Student: What is the target, and where does the binder sit?

Tutor: It is a GAF domain-containing protein from Shewanella. The site is a largely nonpolar surface formed by a helix near its C-terminus, its N-terminal segment, and nearby strands and loops. All structures and outcomes here are computed predictions, not assay measurements.

Student: The target sequence is: MMPFLQRALVNSLRKVSADLFFEVLNNELAKGYSIRLFTLTEIDHLGGQAKRIYSSAPKQYPIGGYKQIEINDWSKQVLEQGEAFIANTEKALSEVFFDHQLISSMGLGAVINWPVIVEGKVIGTVNILSSENSYLDCDLEQFEALYPWFVIAFSLPVLQESSL

The starting minibinder, our first lead, is: KKITFYDGDDEFLGEKEVDDSTSDFELLNFFFKVVKKKWKKKKDGESFLIYLRNAFIRMLENLAENN

Here is the predicted structure of the unmutated complex.
């Protein structure tokens, strides 16, 4: 049986909502990683902006809100060079993320930012967060295995709610 | 058993032999591969993401019709 594809079918044809597709991706990653927060961030290179398009905790860590991309070590590593960022302490997060206090208030202190690269450009990042030290000595093979699914996720239309 | 894939313009992309052991991951990987291959050959200036999205919607419509 292919329950993931069946759920994607329902969402694409009847309910214009990408959230269930993103939930499935979160669940697949959670088989290999501790995940307390899963987000997807779209990168707009022309505008130099980033936008969170999905959050697994939307009340505490909402979607939306374009943010200008700061030129710093993180954006050079992740967005220009296409290399994942991994950090395992609240201190490390505080040195990188503007909203580190909100992240810390959620009990989060470790992150993986995984860039999705299409045609030599980072089109978005897949982001997972958990408690401190959750990503020590981890590999990224499960992210790589799901690469086609993440590319599809970033190709879907903006979410809209429908009463069908 | 055989699954046939078409793009958003109903052009043939490829076919995959499947059985009870074929995972969704294997099927999606094959789909992605044939979409990318066709897109590269077309060279018509269409964005890969747009071509991929339209092919994915087409695949979902085909699966819904055959339920």
């Amino acid at each position: 049986m292919m329950p993931f594809l069946q759920r994607a079918l329902v969402n694409s044809l009847r309910k214009v909502s990408a959230d269930l597709f993103f939930e499935v991706l979160n669940n697949e990653l959670a088989k290999g990683y501790s995940i307390r927060l899963f987000t997807l961030t779209e990168i707009d290179h022309l505008g130099g902006q980033a936008k969170r398009i999905y959050s697994s905790a939307p009340k505490q860590y909402p979607i939306g809100g374009y943010k200008q991309i700061e030129i710093n070590d993180w954006s050079k590593q992740v967005l220009e060079q296409g290399e994942a960022f991994i950090a395992n302490t609240e201190k490390a997060l505080s040195e990188v993320f503007f909203d580190h206090q909100l992240i810390s208030s959620m009990g989060l202190g470790a992150v993986i930012n995984w860039p999705v690269i299409v045609e030599g450009k980072v089109i978005g990042t897949v982001n997972i967060l958990s408690s401190e030290n959750s990503y020590l000595d981890c590999d990224l093979e499960q992210f790589e295995a799901l690469y086609p699914w993440f590319v599809i996720a970033f190709s879907l239309p903006v979410l809209q709610e429908s009463s069908l | 058993k055989k699954i046939t894939f078409y793009d958003g313009d109903d052009e043939f992309l490829g076919e995959k032999e499947v059985d009870d052991s074929t995972s969704d991951f294997e099927l999606l990987n094959f789909f992605f591969k044939v979409v990318k291959k066709k897109w590269k050959k077309k060279k018509d200036g269409e964005s890969f993401l747009i071509y991929l999205r339209n092919a994915f919607i087409r695949m979902l419509e085909n699966l819904a019709e055959n339920n």

The binder's D24, in its first helix, touches target M2, L5 and W149. Could D to N at position 24 weaken the interaction?

Tutor: Yes, it likely weakens it greatly. The variant has no reliable predicted pose. Asparagine keeps the shape but drops the charge, which may matter, though these nonpolar contacts don't explain why.

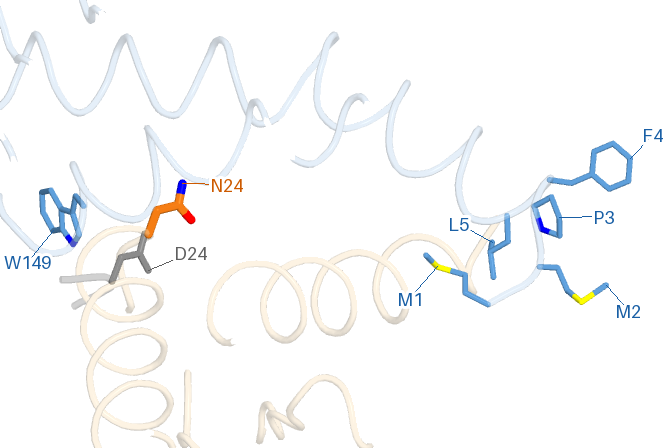
D to N at position 24 near target M2, L5 and W149, with the old side chain gray, the new one orange and target residues blue. Only one of the repeated predictions is pictured each time, with dashes for its possible hydrogen bonds; only those that persist from model to model count as bonds in the text.

Student: In the same helix, F25 rests on target L146 and W149, and L28 on W149 and I152. True or false: F to L at position 25 with L to A at position 28 would favor binding.

Tutor: False; the pair is predicted to disfavor it. The binder shifts, L25 only grazes target A145, L146 and W149, and A28 keeps W149 alone. Smaller side chains probably cover this patch less well, but their effects can't be separated.

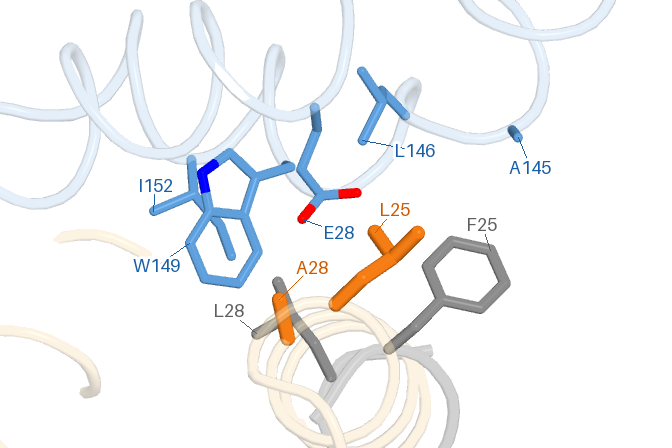
F to L at position 25 and L to A at position 28, near target A145, L146, W149 and I152.

Student: Is F to H at position 25, against target L146 and W149, deleterious by itself?

Tutor: Yes, it is predicted to be. The pose moves, H25 touches only target A145, and binder L28 loses target I152. A smaller, more polar ring seems a poor substitute on this oily surface.

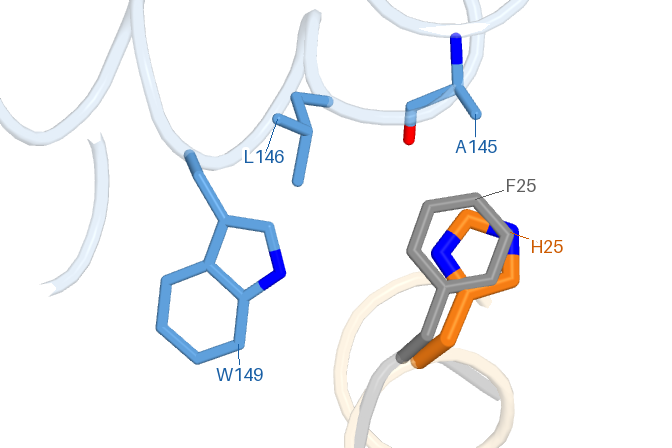
F to H at position 25, near target A145, L146 and W149.

Student: Further along that helix, F32 lies against target Y147, P148 and V151. Could F to M at position 32 weaken the interaction?

Tutor: Yes, it likely does. In a shifted pose, M32 meets target P148 and W149. Binder I57 gains target P157, but binder L28, W39 and L49 lose target I152, E119 and I123, respectively. A flexible chain may hold the binder in place less well than a flat ring.

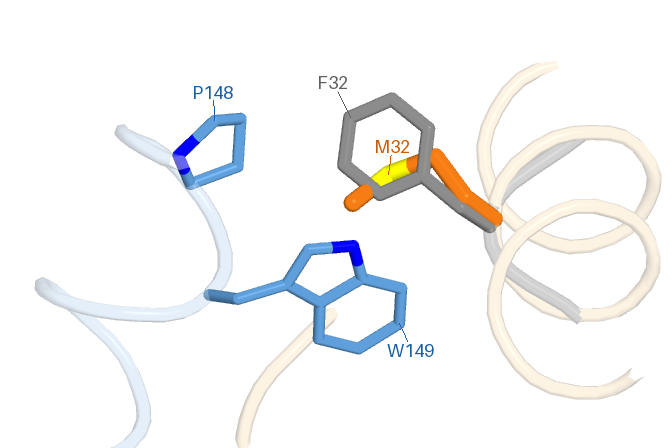
F to M at position 32 near target P148 and W149, with the old binder overlaid on the new pose.

Student: L28 contacts target W149 and I152. True or false: L to I at position 28 would favor binding.

Tutor: True, according to the prediction, and this variant becomes the current lead. I28 touches the same two residues, so the contacts don't explain the gain. Branching closer to the backbone may fit the surface better while staying nonpolar.

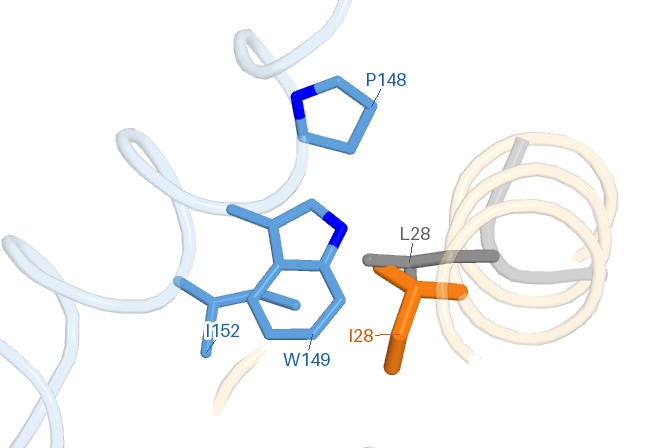
L to I at position 28, near target P148, W149 and I152.

Student: In the binder's second helix, L49 sits on target I123 and S155. Is L to S at position 49 deleterious?

Tutor: Yes, severely so in the prediction, which finds no dependable pose. Serine is short and polar, and probably leaves target I123 without a nonpolar partner.

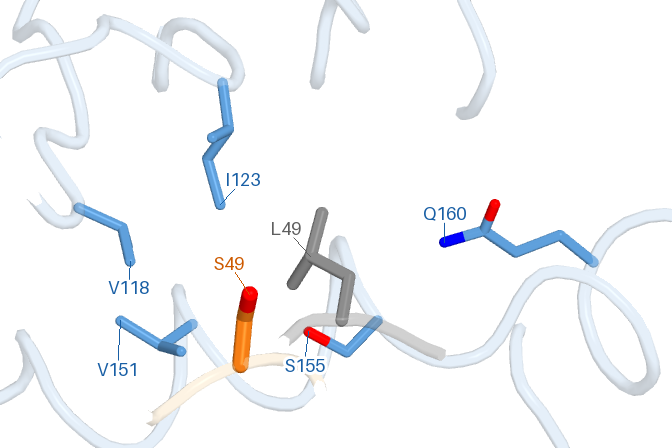
L to S at position 49, near target V118, I123 and S155.

Student: In the current lead, D24 touches target L5 and W149. Could D to A at position 24 weaken the interaction?

Tutor: Yes, it likely weakens it. A24 retains only W149. Both alanine and asparagine lack the charge, so aspartate may contribute something particular, but the contacts don't show why asparagine suffers the larger predicted loss.

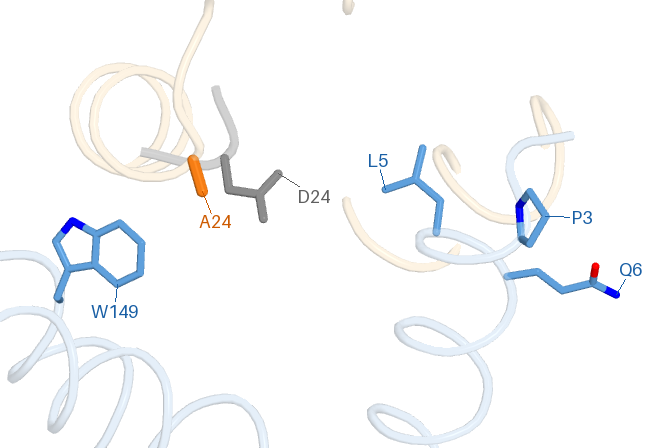
D to A at position 24, near target L5 and W149.

Student: L49 meets target I123 and S155, and its helix neighbor L52 meets target V151 and I152. True or false: L to W at both positions 49 and 52 would favor binding.

Tutor: False; the pair is predicted to disfavor it heavily, leaving no credible placement. Two bulky rings may crowd the target's helix, although either alone could be responsible.

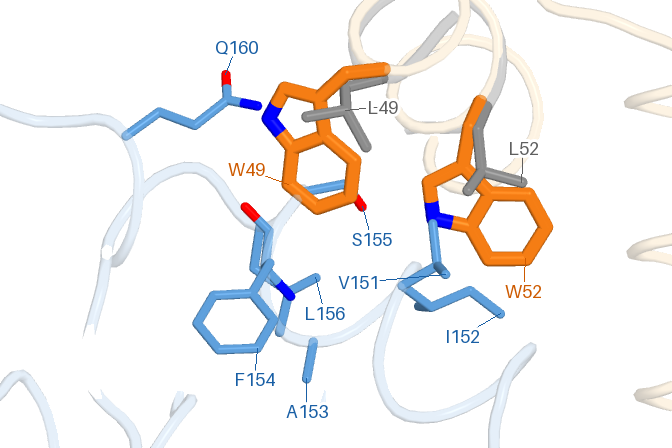
L to W at positions 49 and 52 near target V151, I152 and S155, with the variant overlaid on the earlier pose.

Student: Is F to L at position 32, beside target Y147, P148 and V151, deleterious?

Tutor: Yes, the predicted loss is large, and the pose becomes uncertain. Leucine and methionine are both nonpolar, so that property seems insufficient here. Aromatic rings often stack well against proline, which may be what target P148 calls for.

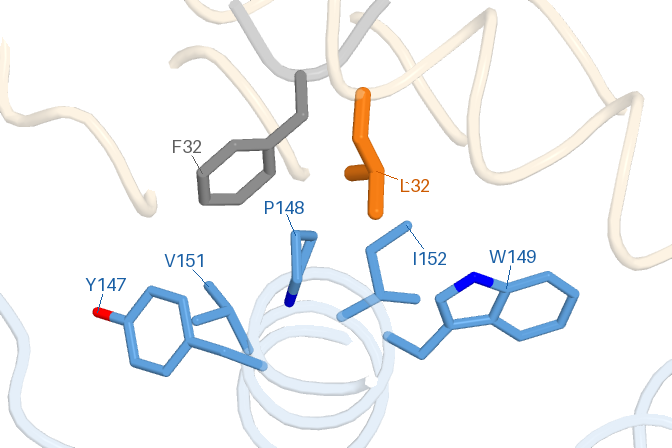
F to L at position 32, near target Y147, P148 and V151.

Student: R53, in the second helix, leans on target S155. Could R to I at position 53 weaken the interaction?

Tutor: Yes, it likely weakens it sharply, and no trustworthy pose emerges. One contact hardly explains that. Arginine's reach or charged tip may suit this polar spot better than a short, oily branch.

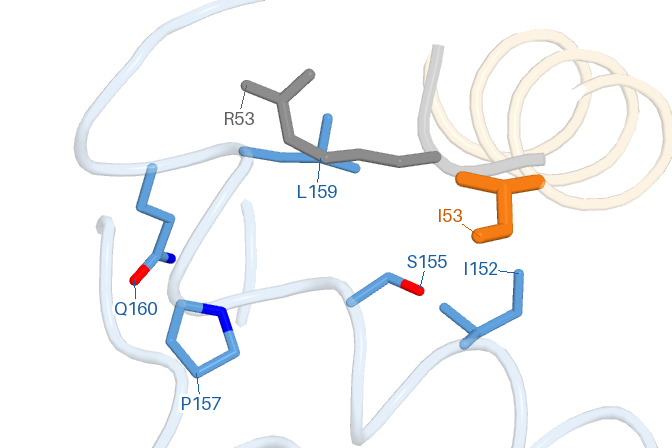
R to I at position 53, near target S155 and P157.

Student: I28 touches target W149 and I152, while L52 touches V151 and I152. True or false: I to T at position 28 with L to F at position 52 would favor binding.

Tutor: False; predicted binding falls steeply, with no settled pose. Threonine brings a hydroxyl to a nonpolar patch and phenylalanine adds bulk, and either could be the cause.

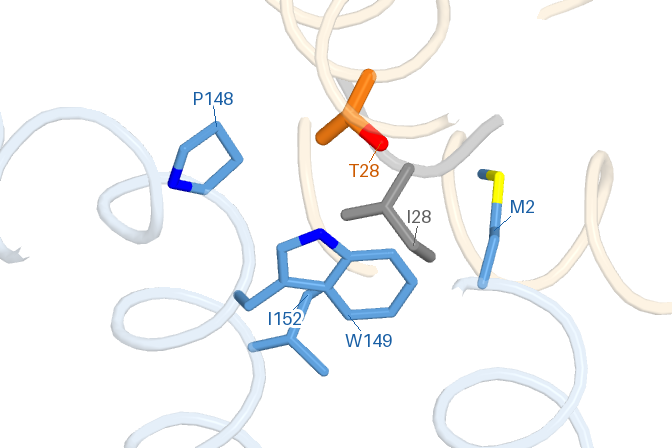
I to T at position 28, near target W149 and I152.

Student: D24 touches target L5 and W149. F48, in the second helix, contacts target V118 and E119 and has a backbone hydrogen bond to E119. Is D to W at position 24 with F to L at position 48 deleterious?

Tutor: Yes, strongly, by prediction. W24 spreads across target M2, L5, Q6, L9 and W149, but L48 keeps only V118, without the hydrogen bond, and binder L27 loses target M2. Those losses or the missing aspartate may outweigh the wider reach.

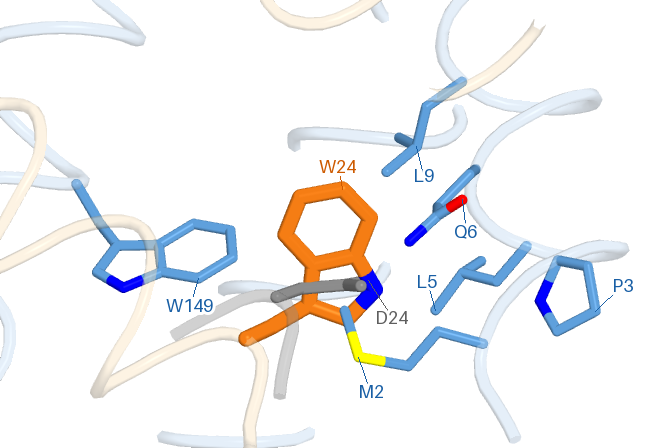
D to W at position 24, near target M2, L5, Q6, L9 and W149.

Student: F32 lies on target Y147, P148 and V151, and F48 on V118 and E119. Could F to L at position 32 with F to V at position 48 weaken the interaction?

Tutor: Yes, it likely weakens it drastically, leaving the placement unresolved. Leucine at 32 does that alone, so we learn little about valine at 48.

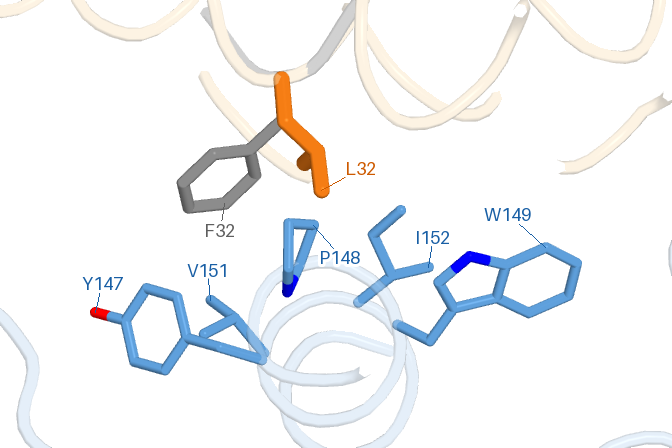
F to L at position 32 near target Y147, P148 and V151, with the variant overlaid on the earlier pose.

Student: True or false: F to H at position 48 alone, next to target V118 and E119, would favor binding.

Tutor: False; a large drop is predicted, with no reliable pose. Histidine could still make a backbone hydrogen bond, so the likelier problem is a smaller, more polar ring against target V118.

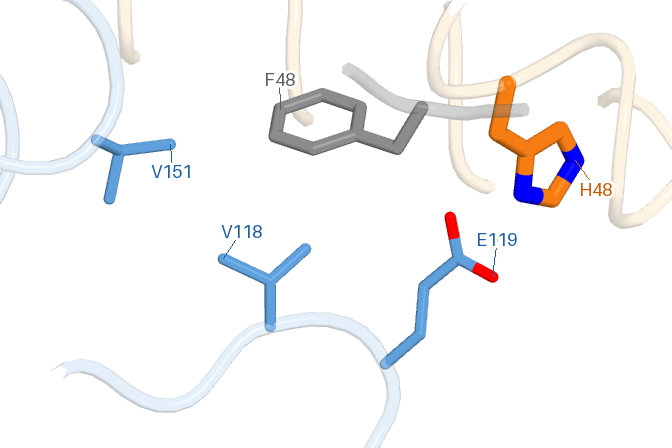
F to H at position 48 near target V118, E119 and V151, with the variant overlaid on the earlier pose.

Student: F48 meets target V118 and E119, and L60, later in that helix, meets target V10 and L13. Is F to L at position 48 with L to F at position 60 deleterious?

Tutor: Yes, very much so in the prediction, and the binder finds no clear position. Losing the ring at 48 fits the earlier results, but extra bulk at 60 could also contribute.

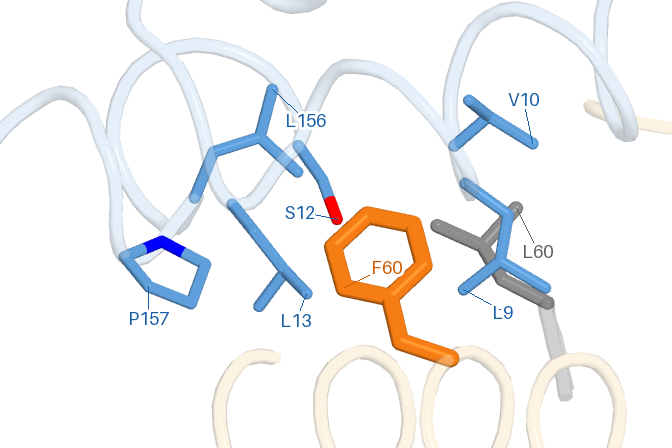
L to F at position 60, near target V10 and L13.

Student: I57, in the second helix, has no consistent target contact, and the terminal N67 just brushes target R7. Could I to Y at position 57 with N to Q at position 67 weaken the interaction?

Tutor: Unlikely; it should strengthen it, and this variant becomes the current lead, keeping I28. Y57 reaches target R14 and L156, and Q67 meets target Q6. Binder F56 gains target F21 and binder L63 gains target L5, though F48 loses its hydrogen bond. Tyrosine can lie against both arginine and leucine, and glutamine reaches farther than asparagine, so either may help.

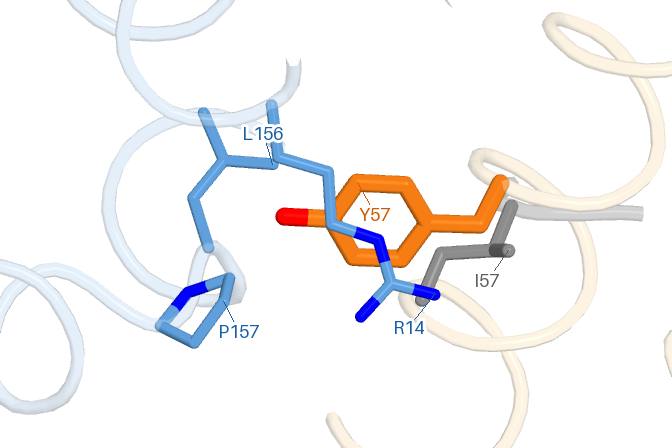
I to Y at position 57, near target R14, L156 and P157.

Student: F25 now covers target A145, L146 and W149, while F48 only skims V118, E119 and V151. True or false: F to S at position 25 with F to Y at position 48 would favor binding.

Tutor: False; predicted binding is far poorer, with no dependable pose. Serine probably uncovers the nonpolar patch, consistent with the histidine result at 25, but tyrosine's share is unknown.

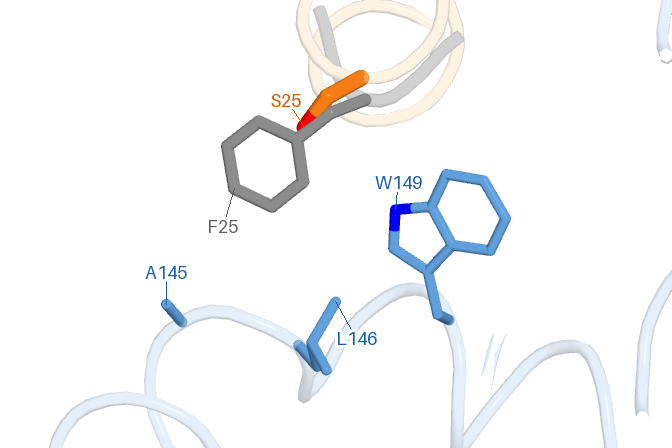
F to S at position 25 near target A145, L146 and W149, with the variant overlaid on the earlier pose.

Student: F25 has those same partners, and F56, in the second helix, contacts target F21, I152 and L156. Is F to K at position 25 with F to V at position 56 deleterious?

Tutor: Yes, the predicted damage is large, and the pose is uncertain. Lysine puts charge on an oily surface, and valine may be too short to span three partners. Neither is isolated here.

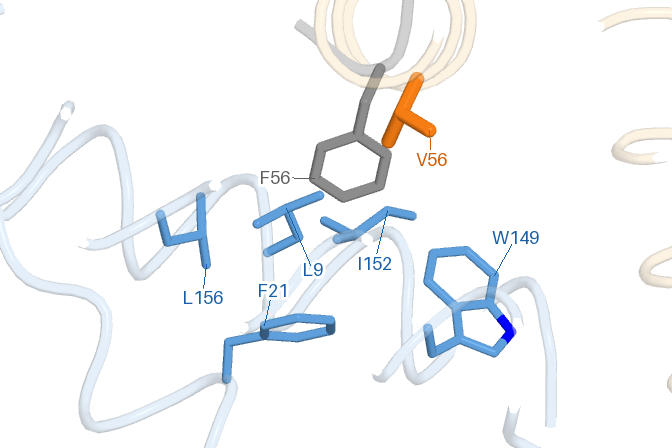
F to V at position 56, near target F21, I152 and L156.

Student: Which design is best overall?

Tutor: The one with L to I at position 28, I to Y at position 57 and N to Q at position 67. It has a confidently modelled interface and is predicted to bind far better than the start. Its sequence is: KKITFYDGDDEFLGEKEVDDSTSDFELINFFFKVVKKKWKKKKDGESFLIYLRNAFYRMLENLAENQ

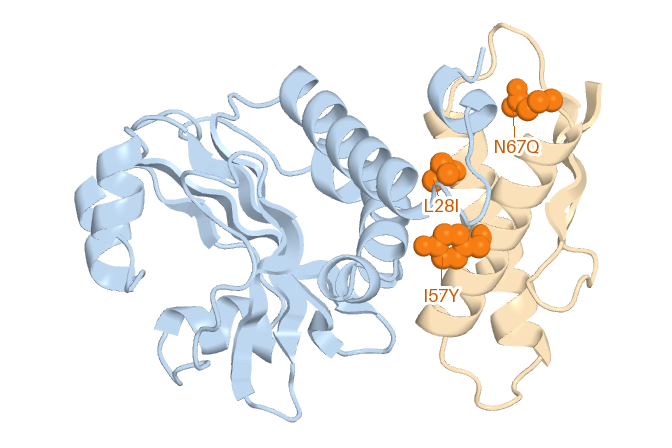
The final complex, with the target pale blue, the binder pale orange and side chains that differ from the start as orange spheres.

Student: What does this target want from a binder?

Tutor: The predictions favor nonpolar coverage of the target's helix from A145 to S155. In the binder's first helix, that means phenylalanine at 25 and 32 and isoleucine at 28, with aspartate at 24. In the second, they favor phenylalanine at 48, leucine at 49 and arginine at 53. Leucine at 52 and 60 and phenylalanine at 56 also seem worth keeping, though they change only in paired mutations. Tyrosine at 57 and glutamine at 67 are favored together, extending the interface to target R14 and Q6.

The predictions argue against polar side chains at 25, 48 or 49, giving up the ring at 32, replacing the charged residues at 24 or 53, and putting tryptophan at both 49 and 52.